Engineer: A lone tyrosine stands out in the largely helical site on our target, a CarD-like/TRCF RNAP-interacting domain-containing protein from the FCB group.

The target is: MEELSVGTRVEHPRYGEGIISKSKLTAYEIFFEKGGKIEITKRNTDLTVLEKNMDAPPHKGLSIGEVEEVLKYVLDQYGALSAVVPLGEKWKGGTMLLQPANPELKPKEIPIEAFFHKIVMLRDRLRVLEQNINSHKVISDEEKVNLQQYITRIYGSLTTFNVLFEEKEHFFVGSKSK

The starting minibinder is: SIEEEIEEIDELLKTIAEIKMLFKALFKEFRAAYGSGNAFSEAFNEIMELLNALEKKLKKKKKELEEEEEDDDDQ

Structure prediction before any mutation:
């Protein structure tokens, strides 16, 4: 098989459709819709080319911004965050109606699932921040407590959204300043 | 090392920046369409203030570490 360029769309019998993100010495890194980032060897591979990238020579790779967009797209397509943190059953297919205080203004409708996905993304990033602060080697235990109280108050402000979660184990737990 | 400690704080600051970006994206339509001064806008502002305060404390710690690194270089 000829060597494939970064940006080539391929299909793998097990992992489905993907895009080559990096060409290493002996393997490709490929972002698959179903499997995420997977290394596939260049030898004896079962890749089928779906769409070649004809603009390979001057900028062969994806920019950091393009990588972020591909990852976001794949995660959204698989519903990976929603599959880990389920939306409450009564909200599925629902719509949030935002009514302005001025009744002459039109309300805005937002799908509850779309709003919930953003809440889950925020929750995941906050949990990563919390974990990294608490495991930090330089920050003293006293400083960790001080920093943690900000995170706890942020969680407290987010508890209003707990009604969206199916399972209590995923609730925001914190304290409000009021 | 002090350099590694500074890099770890930079990673925390990057994570905070990502969180701030997600909050801004989440509430962008609400602020543009409905303005400020409502309960939803107040909750958003409170969260942003807490994130800004957390960011400020980490930047202060980073600056303290940078000063220690300069002292070590002087020997």
């Amino acid at each position: 098989m000829e060597e494939l360029s970064v940006g080539t769309r391929v299909e793998h019998p097990r992992y489905g459709e993907g895009i080559i993100s990096k060409s290493k010495l002996t393997a490709y890194e490929i972002f698959f819709e179903k499997g995420g980032k997977i290394e596939i060897t260049k030898r004896n591979t079962d890749l089928t080319v779906l769409e070649k990238n004809m603009d390979a020579p001057p900028h062969k790779g994806l920019s950091i911004g393009e990588v972020e967009e591909v990852l976001k797209y794949v995660l959204d397509q698989y519903g990976a965050l929603s599959a880990v943190v389920p939306l409450g059953e009564k909200w599925k297919g629902g719509t949030m109606l935002l009514q302005p205080a001025n009744p002459e203004l039109k309300p805005k409708e937002i799908p509850i699932e779309a709003f919930f996905h953003k809440i889950v993304m925020l929750r995941d990033r906050l949990r990563v921040l919390e974990q990294n602060i608490n495991s930090h080697k330089v920050i003293s235990d006293e400083e960790k407590v001080n920093l943690q109280q900000y995170i706890t108050r942020i969680y407290g402000s987010l508890t209003t959204f707990n009604v969206l979660f199916e399972e209590k184990e995923h609730f925001f737990v914190g304290s409000k300043s009021k | 090392s002090i350099e590694e400690e500074i890099e770890e704080i930079d990673e925390l600051l990057k994570t905070i920046a990502e969180i701030k970006m997600l909050f801004k994206a989440l509430f962008k339509e609400f602020r543009a369409a409905y303005g400020s001064g409502n309960a939803f806008s107040e909750a958003f502002n409170e969260i942003m203030e807490l994130l800004n305060a957390l960011e400020k404390k980490l930047k202060k710690k980073k600056k303290e570490l940078e000063e220690e690194e300069e002292d070590d270089d002087d020997q």

Analyst: Every structure and binding outcome here is a prediction from modeling, not a measurement.

Engineer: What does L22Y do in the binder's first helix?

Analyst: It is predicted to weaken binding. Leucine rests against the target's Met121 and Leu122, where a larger, more polar ring may not fit. The variant has no reliable placement to confirm that.

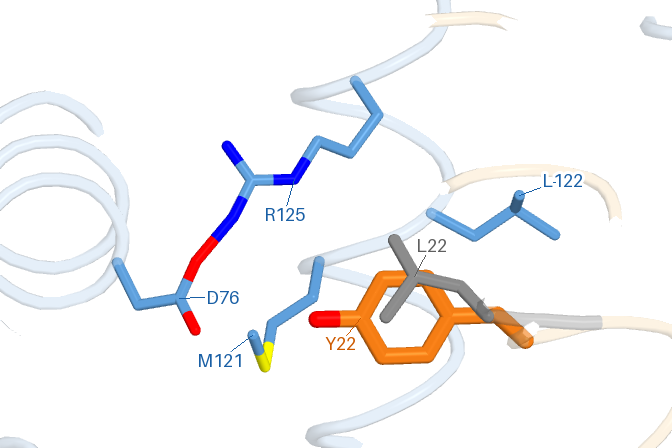
L22Y near target Met121, Leu122 and Arg125, with the old side chain gray, the new orange and target residues blue. These views use one predicted model apiece and draw its polar contacts as dashes; some don't hold up in repeat predictions, and the text doesn't count them.

Engineer: And E18W?

Analyst: That is predicted to be damaging. Glutamate forms a salt bridge with target Arg125, which tryptophan cannot do. How this variant sits is uncertain.

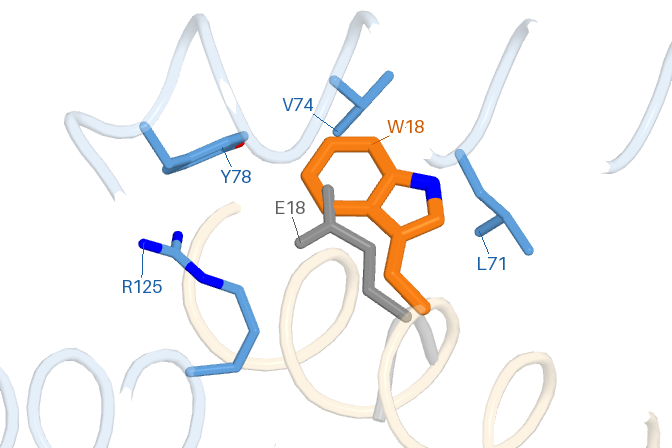
E18W with target Leu71, Val74, Tyr78 and Arg125.

Engineer: What about E18Y?

Analyst: It too is predicted to weaken binding, with no dependable model of the complex. Both aromatics remove the charge facing target Arg125, suggesting that pairing matters in the starting design.

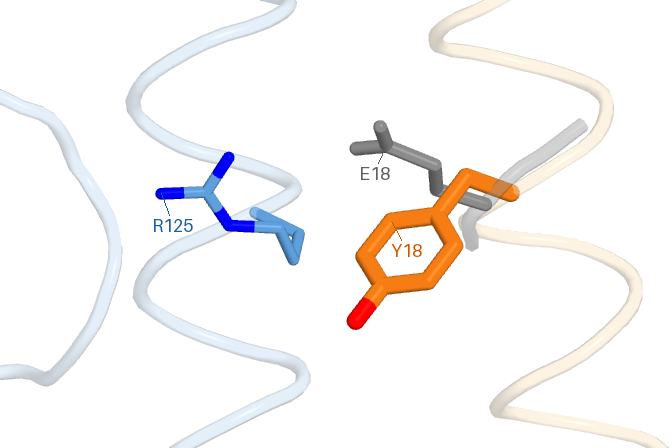
E18Y beside target Arg125.

Engineer: How does T15S fare?

Analyst: It is predicted to be tolerated, so the starting design remains the current lead. Threonine leans on target Leu129 while serine only grazes it, implying that the lost methyl contributes little.

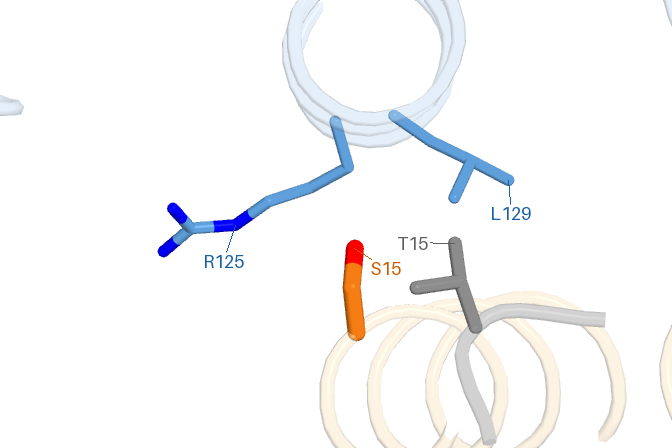
T15S near target Arg125 and Leu129.

Engineer: What happens with A53G, in the second helix?

Analyst: It is predicted to strengthen binding greatly and becomes the current lead. Alanine lies against target Tyr150, which glycine hardly reaches. Elsewhere, binder Met21 and Leu22 pick up target Leu71 and Leu75. Removing the methyl may let the helices settle differently, though the contacts leave the cause unclear.

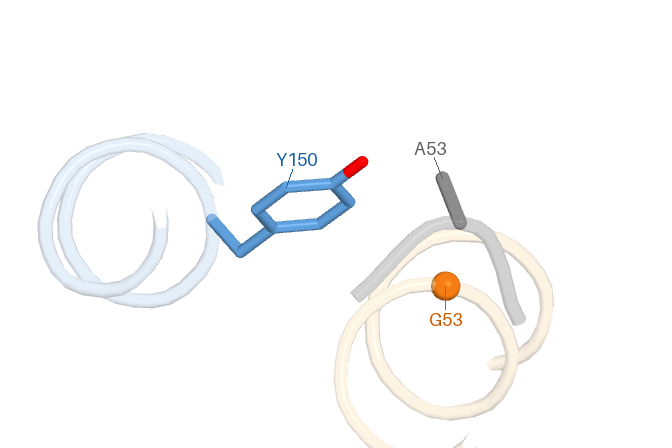
A53G beside target Tyr150.

Engineer: And S41T on that design?

Analyst: The prediction is essentially unchanged, and it is not kept. Neither side chain consistently meets the target. The contacts with target Leu71 and Leu75 disappear, so they probably do not explain the previous gain.

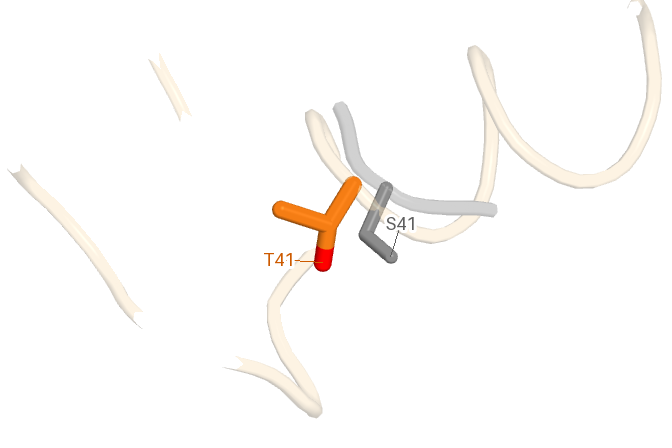
S41T, with no target residue close enough to draw.

Engineer: What does L26F bring?

Analyst: It is predicted to be severely damaging. Leucine in this position contacts target Phe115 and Lys118, and phenylalanine also reaches Ile119 and Leu122. The ring may crowd the interface in this particular arrangement, despite touching more of it.

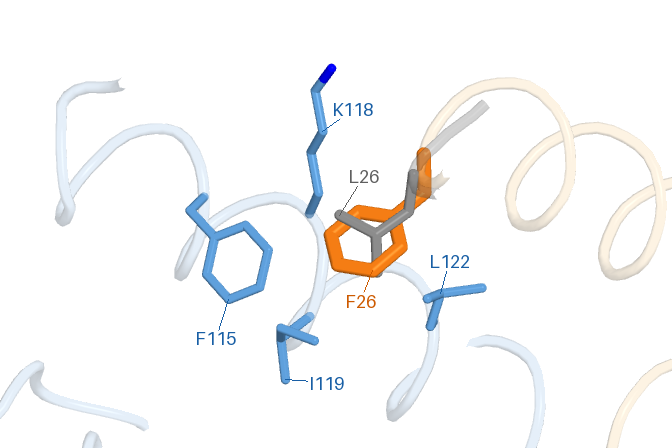
L26F among target Phe115, Lys118, Ile119 and Leu122.

Engineer: How about I47T?

Analyst: This substitution is predicted to weaken binding. Isoleucine sits against target Ser157, whereas the smaller, polar threonine only brushes Ile154, Ser157 and Leu158. A new hydrogen bond from binder Glu46 to target Ser157 apparently fails to offset the looser fit.

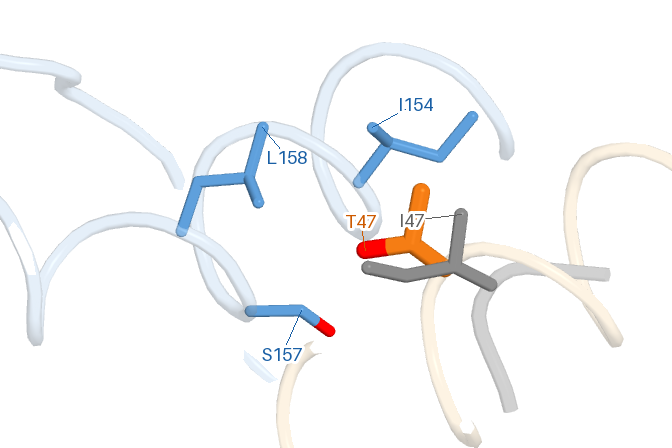
I47T near target Ile154, Ser157 and Leu158.

Engineer: And K62W?

Analyst: It is predicted to be damaging. Neither residue holds a lasting target contact, so there is no direct explanation, although binder Phe30 loses touch with target Met96.

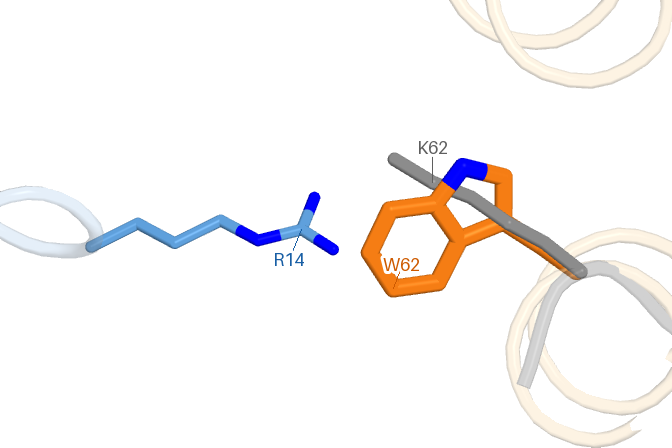
K62W near target Arg14, with the old binder overlaid on the new pose.

Engineer: What comes of L54E?

Analyst: It is predicted to weaken binding sharply. Leucine nestles against target Leu147 and Tyr150, and the glutamate variant cannot be placed with confidence. Burying a charge in this hydrophobic patch is the likely cost.

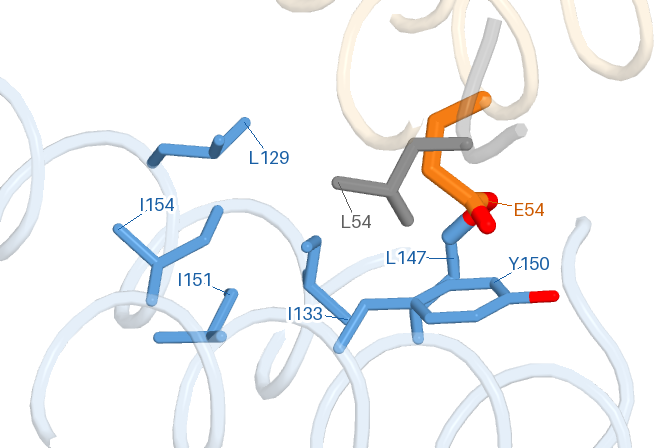
L54E among target Ile133, Leu147, Tyr150 and Ile154.

Engineer: Does E46D change anything?

Analyst: It is predicted to be tolerated, without displacing the current lead. Glutamate skims target Ser157 and Ser177, and the shorter aspartate loses even that, so there seems little to give up.

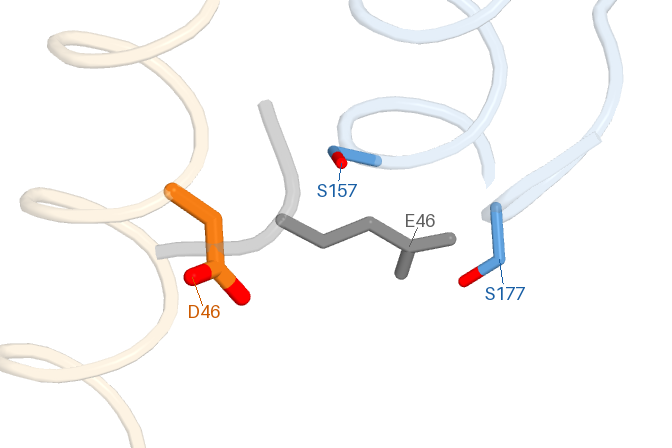
E46D near target Ser157 and Ser177.

Engineer: What about I47T+L54I?

Analyst: The pair is predicted to be advantageous, and both are carried forward. The binder shifts, with its Thr47 now against target Ile154 and its Ile54 retaining target Leu147 and Tyr150. Binder Glu8 also gains a backbone hydrogen bond with target His136. Since I47T alone is unfavorable, the branched isoleucine may reseat the helix in a way that suits threonine, but no round tests L54I alone.

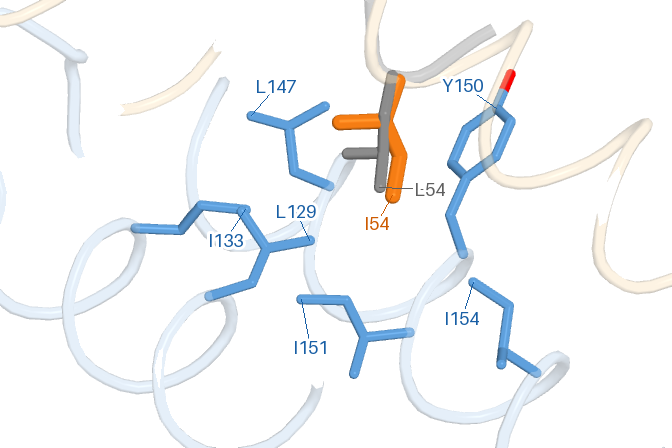
L54I among target Ile133, Leu147, Tyr150 and Ile154.

Engineer: And T15M?

Analyst: It is predicted to strengthen binding and joins the current lead. Threonine meets only target Leu129, while the long, flexible methionine spans Val128, Leu129 and Asn132. That coverage plausibly outweighs the accompanying loss of the salt bridge between binder Glu18 and target Arg125.

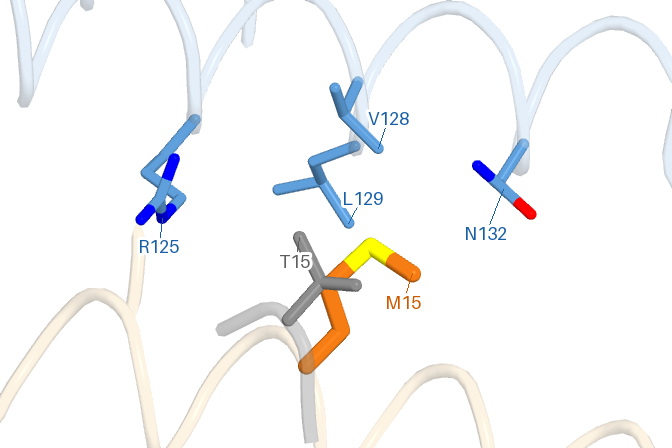
T15M with target Arg125, Val128, Leu129 and Asn132.

Engineer: How does E5Q+L26F compare?

Analyst: It is predicted to be tolerated, and is not adopted. Glutamine keeps glutamate's contact with target Val138, and phenylalanine, like leucine here, lies against target Lys118. The ring no longer presses on target Ile119 and Leu122, perhaps because the binder has shifted, though E5Q could also be compensating.

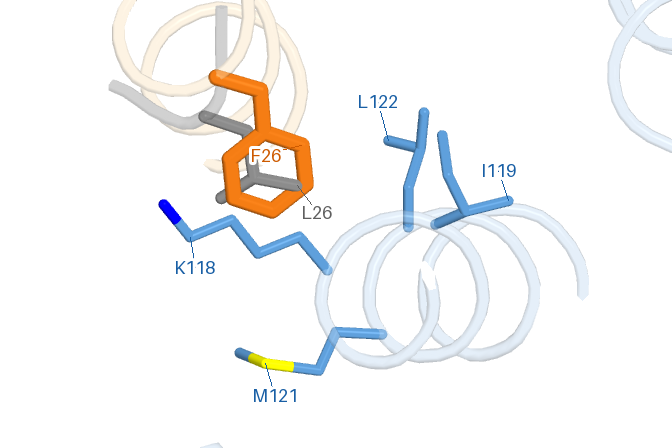
L26F near target Lys118, Ile119, Met121 and Leu122.

Engineer: And E8S+L26F?

Analyst: Predicted binding stays level, so the current lead stands. Serine keeps the backbone hydrogen bond with target His136 and adds one through its side chain, but gives up target Val138. Phenylalanine touches target Met121 as well as Lys118. Their separate effects are unknown.

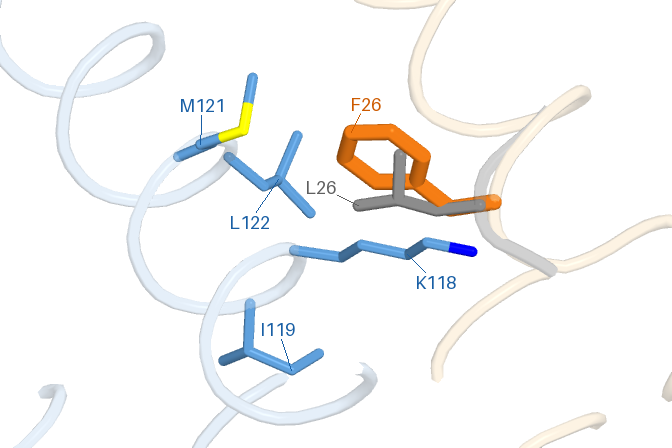
L26F alongside target Lys118, Ile119, Met121 and Leu122.

Engineer: What does L50G do?

Analyst: It is predicted to be tolerated, but is not retained. Leucine covers target Tyr150, Arg153 and Ile154, while glycine makes only faint contact with Tyr150 and Ile154. The hydrogen bond to target Ser157 passes from binder Glu46 to Thr47. The contacts do not explain why losing so much side chain costs so little.

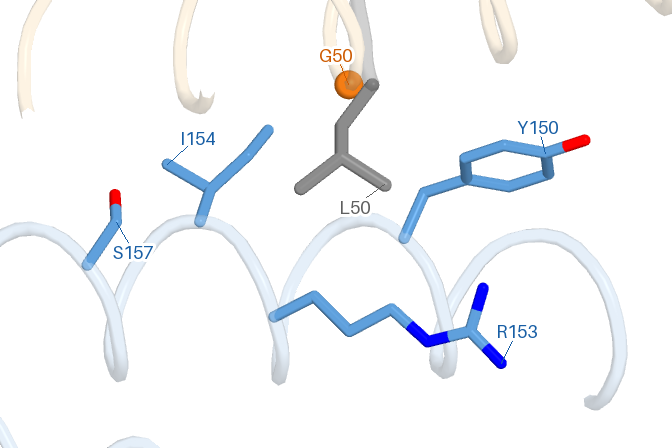
L50G near target Tyr150, Arg153, Ile154 and Ser157.

Engineer: Which design comes out best overall?

Analyst: The one carrying T15M+I47T+A53G+L54I. It is predicted to bind far more strongly than the start, with a confidently modeled interface.

Its sequence is: SIEEEIEEIDELLKMIAEIKMLFKALFKEFRAAYGSGNAFSEAFNETMELLNGIEKKLKKKKKELEEEEEDDDDQ

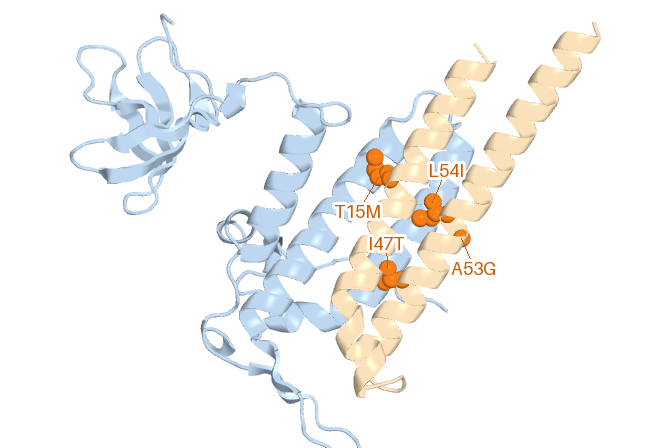
The final complex, with the target pale blue, the binder pale orange and substituted side chains as orange spheres.

Engineer: So what does this target want from a binder?

Analyst: The predictions favor a hydrophobic face across two helices. Binder Leu12, Met15, Ile16, Ile19 and Phe23 follow the target from Leu122 to His136, while binder Phe30 and Phe40 meet target Met96 and Phe115. Of these, only position 15 is varied, and a long nonpolar side chain does best there.

Around target Tyr150, they favor glycine at binder position 53 and an aliphatic residue at 54, with threonine at 47 favored only alongside Ile54. At the edges, binder Glu29 and Lys61 form modeled salt bridges with target Lys108 and Glu143.

They argue against glutamate at binder position 54, aromatics at 18, tyrosine at 22 and tryptophan at 62. Leucine is the safer choice at 26, where phenylalanine ranges from tolerated to severely damaging depending on the surrounding design.